# Reshaping an antibody Fv against a DUF7674 protein

The target was a DUF7674 domain-containing protein from Bacteroidota.

Target sequence: MISQYEVPGLIQDEFPQLTSQLHTSKTALDVYKSVQCFAGFTKEAVKEHNFSLSKKCFKLAEKLYNNGDLILKSVIENNFIYTFSSYMSGSKSDIILIKSIIPTAFYAIYLKQVMQSGC

Starting Fv, with heavy (H:) and light (L:) chains each numbered sequentially: VH: QVQLVQSGAEVKKPGASVKVSCKASGYTFTYSTMNWVRQATGQGLEWMGGMDPGGRPIGYAQKFQGRVTMTTNTAISTAYMELSSLRSEDTAVYYCVRSSVTFVPGGYLIKSAPWGQGTLVTVSS VL: QSVLTQPPSASGTPGQRVTISCSGSSSNPGNLIFSWYQQLPGTAPKLLIYSNNKRPSGVPDRFSGSKSGTSASLAIGGLQSEDEADYYCAAFDDSTDLAMVFGGGTRLTVL

Structure prediction before any mutation:
Amino acid sequence: MISQYEVPGLIQDEFPQLTSQLHTSKTALDVYKSVQCFAGFTKEAVKEHNFSLSKKCFKLAEKLYNNGDLILKSVIENNFIYTFSSYMSGSKSDIILIKSIIPTAFYAIYLKQVMQSGC
Amino acid sequence: QVQLVQSGAEVKKPGASVKVSCKASGYTFTYSTMNWVRQATGQGLEWMGGMDPGGRPIGYAQKFQGRVTMTTNTAISTAYMELSSLRSEDTAVYYCVRSSVTFVPGGYLIKSAPWGQGTLVTVSS
Amino acid sequence: QSVLTQPPSASGTPGQRVTISCSGSSSNPGNLIFSWYQQLPGTAPKLLIYSNNKRPSGVPDRFSGSKSGTSASLAIGGLQSEDEADYYCAAFDDSTDLAMVFGGGTRLTVL
């Protein structure tokens, strides 16, 4: 099981270019800040149509979610998957392509979030 | 119900150390941060430092750096604050305070409750 | 280092609405997250408002909090004699994580 405290290191190992933006403190908010940084990096990859990098990002996010403790699962759902709405706009072809690279379980969570916010 | 129960009052001489305990119940101890706050008589509240859910210090206030040590025993859901090299100005009521973080869509909430009942530490010659 | 400034005293008559301010200093560069505490004489502080404007269960809805920039305000509507107490603001600085800072406190007198 992945502890919330391992998350900055796991993101840094996969994406060394994020090192300077990670590990600012050793607190309960480290996981939140690290996932926030990672979500922004993922958003930029998607916006730039870098789908190889985007798939890598979603794969790491899925690993963190599936193997994470309760805190990590909550952060991924509320602060990574929740950001999908910031790039699930634009042309129908862009949305179809982005949907094809988002893990099926994540897309289901995203749809539930959209339905709850539209009610 | 969530409850924090602190150890009893202490009387110490200058130069001694004190270790105050805070026993938690009603929540999963490792899912919340524990903070220590003190209040000298007739004075305001002063944050001393805190412990993360994993038992690592989140930090100590600069004023107490080098004199304070915060630890936990997760097997008995108890936090400890030890203050060394006591001075008369360290006479105060010492509180433990739970801080819980809840991750919500797009952010987080932080809630600092409950407080322990307080532990009076008197430093006199 | 963050500094929170509160007026040292406030007063009102029963039924009135009273506000207590809490101003962050120019040394507060981050996004502050405010909380408010009531302290009755001889007791531990009690949480009134967390995360700027959230009220915990058991706190009457006549207590409310707000934030504007680096400042916060506690409002007490329908003032009652039992509201006579010391009130503290506190902030978590999002840029320094869970470190806390407290204001100097405001003594509320109910006339």

All structures and effects on binding were predicted by a model rather than measured.

## CDR-H3 and its neighboring loops

The first step was H:V104H, at a CDR-H3 valine that only grazed target N78 and N79. Predicted binding went sharply down against the parent sequence, the best design so far. The model could not place the variant reliably, so no contacts explained the loss, though histidine may have been too bulky or polar for this spot.

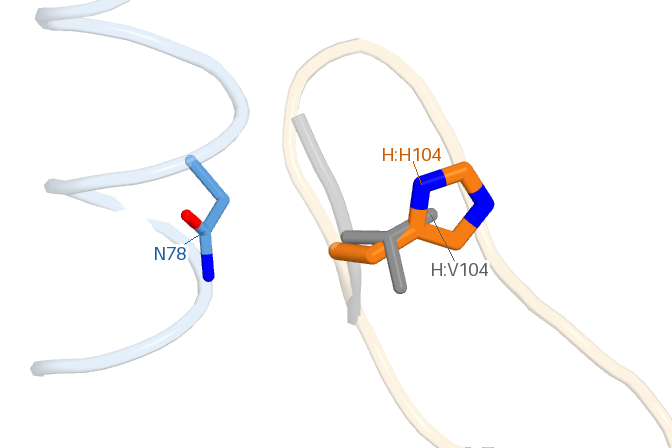
H:V104H beside target N78, with the old side chain gray, the new one orange and the target residue blue. Throughout, dashed lines are the polar contacts of just the one model drawn; some don't hold up in repeat predictions, and the text doesn't count them.

The next step combined H:I58T, H:Y108I and L:D97S. H:Y108 had rested against target L29 and Y32, while L:D97 pressed on target T27 and H:I58 brushed it. According to the model, the trio likely diminished binding greatly. No dependable complex emerged. Losing the aromatic ring was a plausible cause, but the changes were not tested separately.

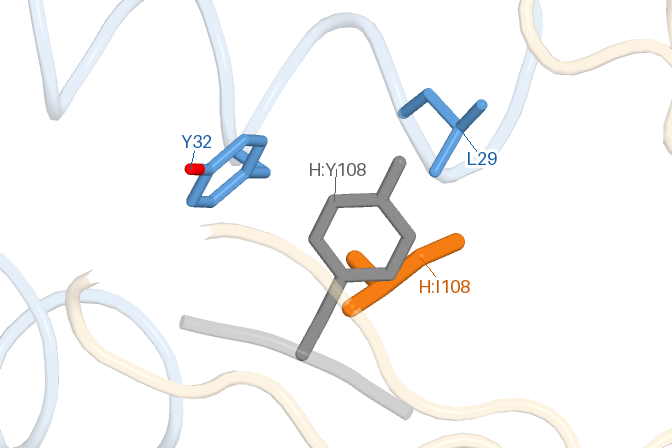
H:Y108I with target L29 and Y32.

H:R56L, H:V104T and H:G107W followed. H:R56 had sat near the similarly charged target K26, H:V104 had skimmed target N78 and N79, and the H:G107 backbone had hydrogen-bonded to that N79. These changes probably left the Fv binding far less tightly. Its placement became uncertain. Any relief from charge repulsion may have been outweighed by crowding or reshaping CDR-H3.

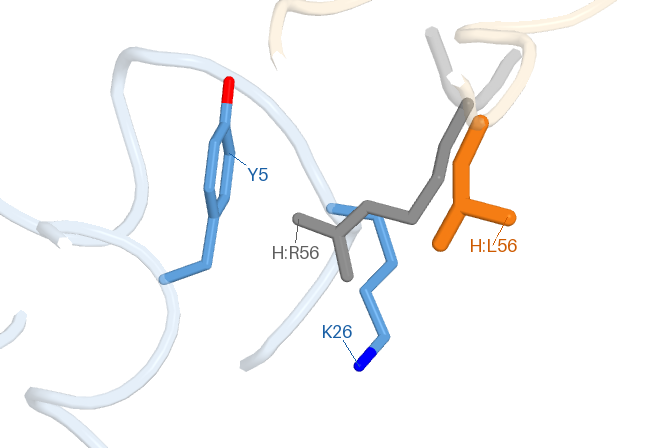
H:R56L with target Y5 and K26.

Another step made H:D52G, H:I58L, H:V104L and H:G106L. H:G106 had shared a backbone-to-backbone hydrogen bond with target N78. The others had made light target contacts: H:D52 with Y5, K26 and T27, H:I58 with T27, and H:V104 with N78 and N79. The predicted effect was a looser hold.

H:L58 now leaned on target T27, H:L106 met target Y82, and the H:P53 backbone bonded to target Y5. However, H:L104 remained peripheral, H:G52 had no stable contact, and the bonds from H:106 and H:107 to the target asparagines disappeared. The extra packing apparently could not replace them.

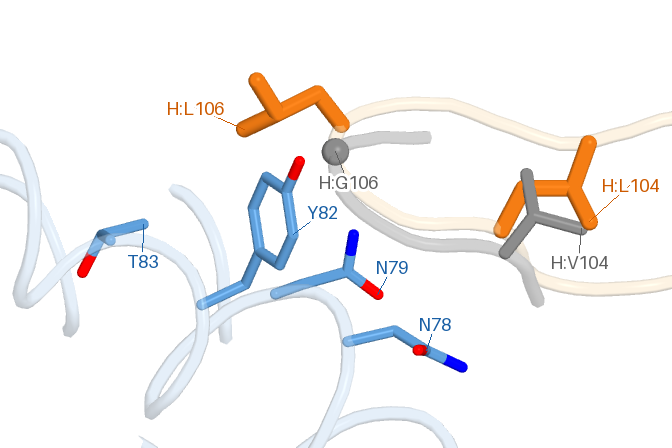
H:G106L and H:V104L with target N78, N79, Y82 and T83.

Next came H:D52N, H:G106S, H:Y108S and L:S95Y. H:G106 had bonded to target N78 and H:Y108 had covered target L29 and Y32, whereas H:D52 lay loosely by target Y5, K26 and T27, and L:S95 by target K33. Modelled binding was severely impaired. No trustworthy arrangement remained to inspect, but a small, polar serine seemed a poor substitute for a ring lying on hydrophobic side chains.

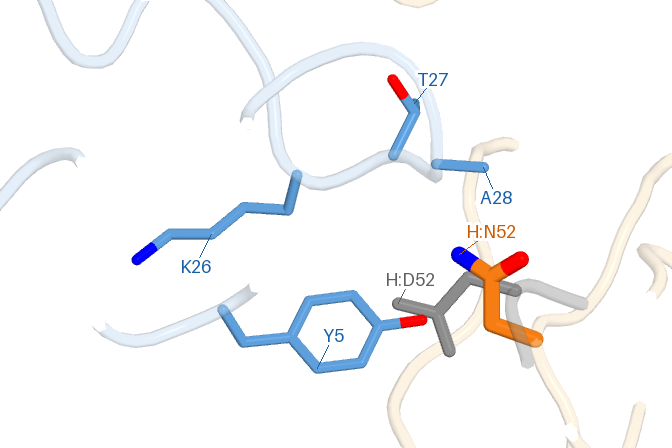
H:D52N, overlaid on the parent's pose, with target Y5, K26, T27 and A28.

The starting sequence, still the parent, then received H:P53S, H:P105R, H:Y108V and L:L98G. H:P53 had grazed target Y5, H:P105 had lain against target N78 and Y82, H:Y108 against target L29 and Y32, and L:L98 against that same L29. Computed binding fell far below the parent's. The model settled on no clear pose, perhaps because three packing side chains were replaced at once.

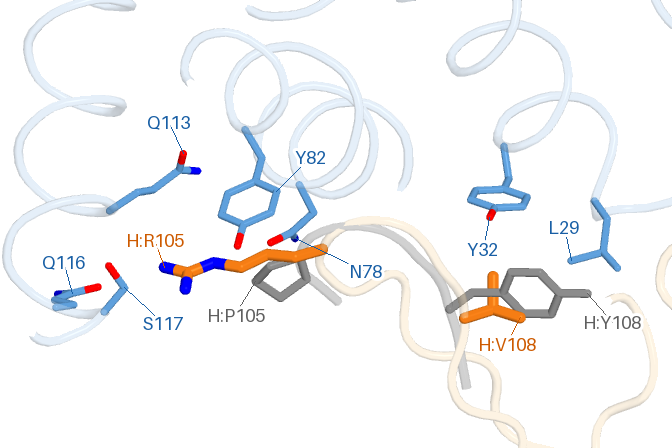
H:P105R and H:Y108V with target residues including L29, Y32, N78 and Y82.

## CDR-H2 and the surface around target Y5 and A28

H:P53I alone replaced the proline that lightly touched target Y5. The model indicated that this likely enhanced binding, and the variant became the parent sequence.

The isoleucine itself still only brushed target Y5, and the gains appeared elsewhere. H:Y31 hydrogen-bonded to the backbone of target A28, L:L98 packed against that alanine, and H:R56 formed a salt bridge with target D30. Removing proline's backbone constraint may have let the loops settle differently.

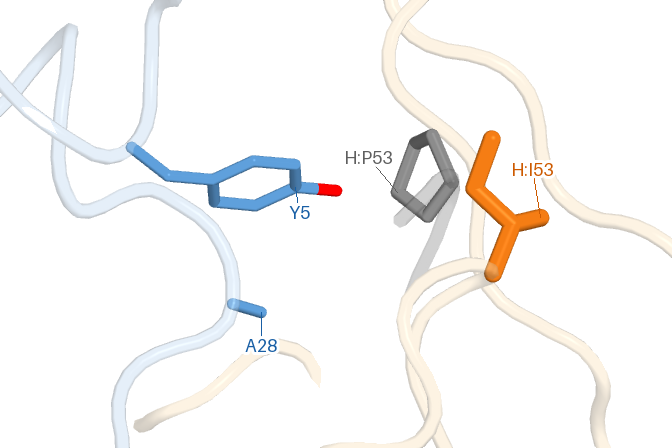
H:P53I with target Y5 and A28.

The following step added H:P57I, H:V101I, H:Y108F and L:T96D. H:V101 had rested on target L29 and H:Y108 on target L29 and Y32, while H:P57 skimmed target K26 and L:T96 target K33. In the model, the set probably left the Fv binding more tightly, and all four were carried forward.

H:I57 packed against target K26, H:I101 reached target A28 as well as L29, and H:F108 kept the tyrosine's partners without its hydroxyl. L:D96 merely grazed target T27. Target Y5 gained packing from H:D52 and a bond from the H:G55 backbone but lost contact with H:R56, and target A28 exchanged its H:Y31 contacts for a bond from L:D97. Fuller nonpolar packing may have helped, although no single change could be credited.

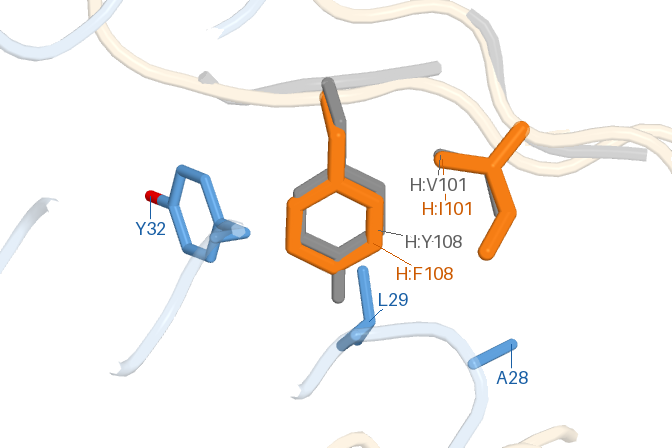
H:Y108F and H:V101I with target A28, L29 and Y32.

H:G54Q then put a side chain on a glycine at the edge of target Y5. The expected hold on the target was much looser. The Fv could not be positioned with confidence, possibly because this turn needed glycine's small size or backbone freedom.

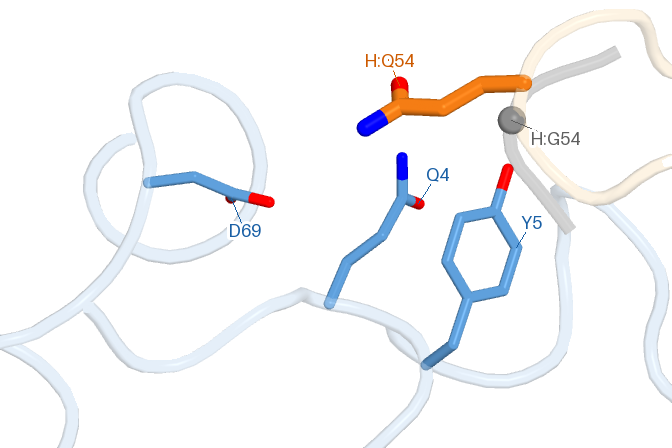
H:G54Q with target Q4, Y5 and D69.

A broader step combined H:D52I, H:G54P, H:G55Y and H:G106L. H:D52 had hydrogen-bonded to target Y5 and packed against target Y5 and A28. H:G54 had brushed the same tyrosine, and the backbones of H:G55 and H:G106 had bonded to target Y5 and N78, respectively. Predicted binding was badly impaired. No reliable complex was found. Replacing three glycines and a hydrogen-bonding aspartate may have distorted both loops.

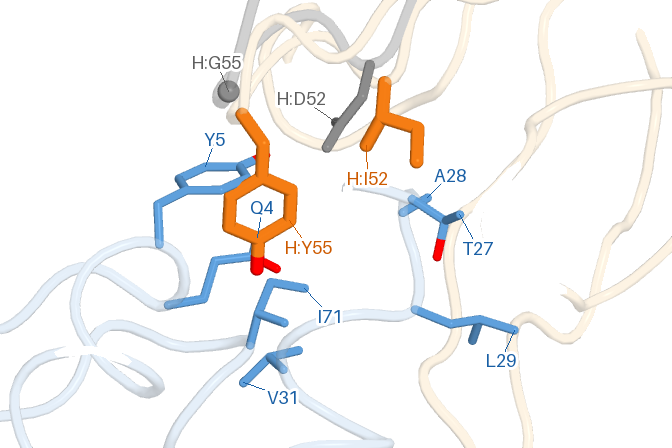
H:G55Y and H:D52I, overlaid on the parent's pose, with target residues including Y5, T27 and A28.

H:G55Y was also tried alone, at the glycine whose backbone bonded to target Y5. Computed binding dropped steeply relative to the parent sequence. The new ring lay against target Y5, K26 and T27, but the backbone bond was gone. H:D52 traded its packing on target Y5 for a bond to the backbone of target A28, L:D97 lost its grip on that alanine, and H:P105 gained contact with target N78. The ring seemed to disturb a network worth more than the surface it added.

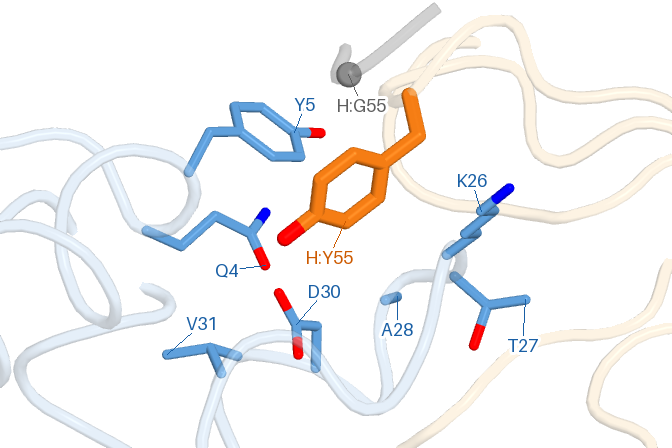
H:G55Y with target residues including Y5, K26, T27 and A28.

## CDR-H3, CDR-L3 and CDR-H1

H:P105S replaced the proline resting against target Y82. By the model's account, it likely diminished binding a great deal. The variant had no well-defined placement. Serine offered neither proline's rigidity nor its nonpolar ring, and the earlier arginine had lacked both too.

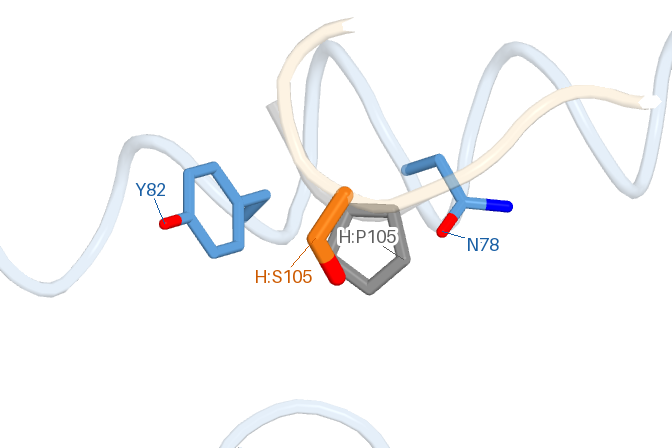
H:P105S with target N78 and Y82.

H:T30I, L:S95A and L:D97Y came together. H:T30 had grazed target Y5, and L:S95 target S25, T27 and K33. L:D97 had hydrogen-bonded to target T27 and the A28 backbone while packing against target A28 and L29. The prediction was that the Fv probably bound far less tightly.

L:Y97 kept only the contact with target L29, while H:I30 and L:A95 remained marginal. Losing the aspartate's hydrogen bonds was the likeliest explanation, though that change was not isolated.

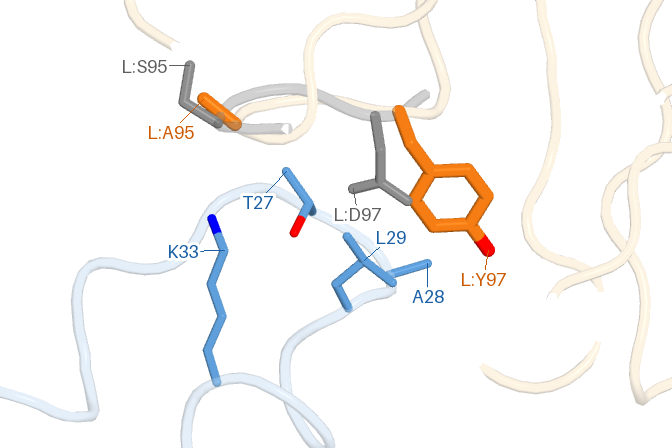
L:D97Y and L:S95A with target T27, A28, L29 and K33.

The same parent sequence then received H:T33I, H:S100E and H:F103Y. H:T33 had just reached target A28, and H:S100 had no consistent target contact. H:F103 had nestled among target L29, Y32, I71 and V75, with its backbone bonded to target N78. Predicted binding was improved, and the changes were kept.

H:I33 now packed against target A28, H:Y103 preserved the phenylalanine's contacts, and H:E100 still found no steady partner. Better coverage of the alanine was a plausible reason, but the other two changes could also have contributed.

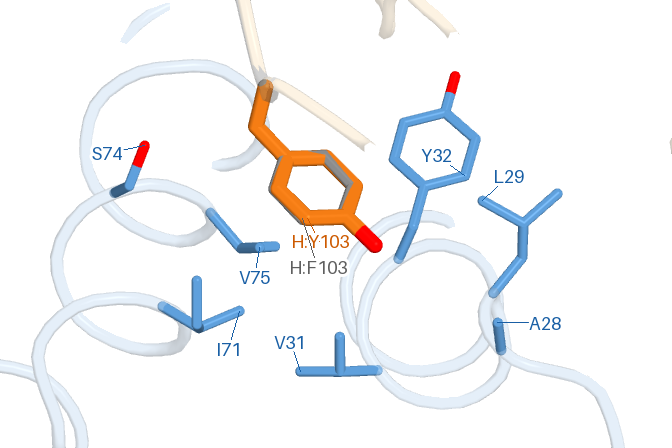
H:F103Y with target residues including L29, Y32, I71 and V75.

## The interface as a whole

The best design carried H:T33I, H:P53I, H:P57I, H:S100E, H:V101I, H:F103Y, H:Y108F and L:T96D. It was predicted to bind far better than the start, with a confidently modelled interface.

Its sequence: VH: QVQLVQSGAEVKKPGASVKVSCKASGYTFTYSIMNWVRQATGQGLEWMGGMDIGGRIIGYAQKFQGRVTMTTNTAISTAYMELSSLRSEDTAVYYCVRSEITYVPGGFLIKSAPWGQGTLVTVSS VL: QSVLTQPPSASGTPGQRVTISCSGSSSNPGNLIFSWYQQLPGTAPKLLIYSNNKRPSGVPDRFSGSKSGTSASLAIGGLQSEDEADYYCAAFDDSDDLAMVFGGGTRLTVL

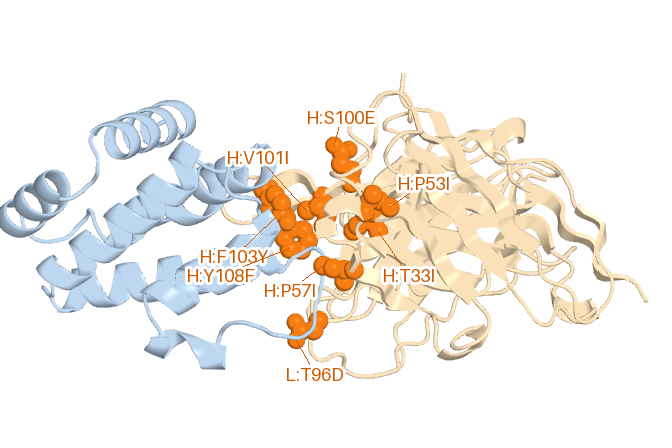
The whole final complex, with the target pale blue, the binder pale orange and side chains that differ from the start as orange spheres.

The predictions favored an interface carried by CDR-H3, with aromatic rings at H:103 and H:108 over target L29 and Y32, the former also reaching target I71 and V75. Proline at H:105 faced target Y82, and glycines at H:106 and H:107 offered their backbones to target N78 and N79.

Around that core, the favored design placed isoleucines at H:33 and H:101 against target A28, at H:57 against target K26, and at H:53, the only gain traced to a single change. It kept aspartate at H:52 and glycines at H:54 and H:55 beside target Y5. Aspartate also stayed at L:97, although its earlier bonds were not among the final design's main contacts.

The predictions argued against histidine at H:104, serine at H:105 and large side chains at H:54 or H:55. Sets that removed the H:108 ring or replaced H:G106 or H:G107 also fared poorly, and added bulk at the hydrogen-bonding glycines did not appear to repay the bonds it displaced.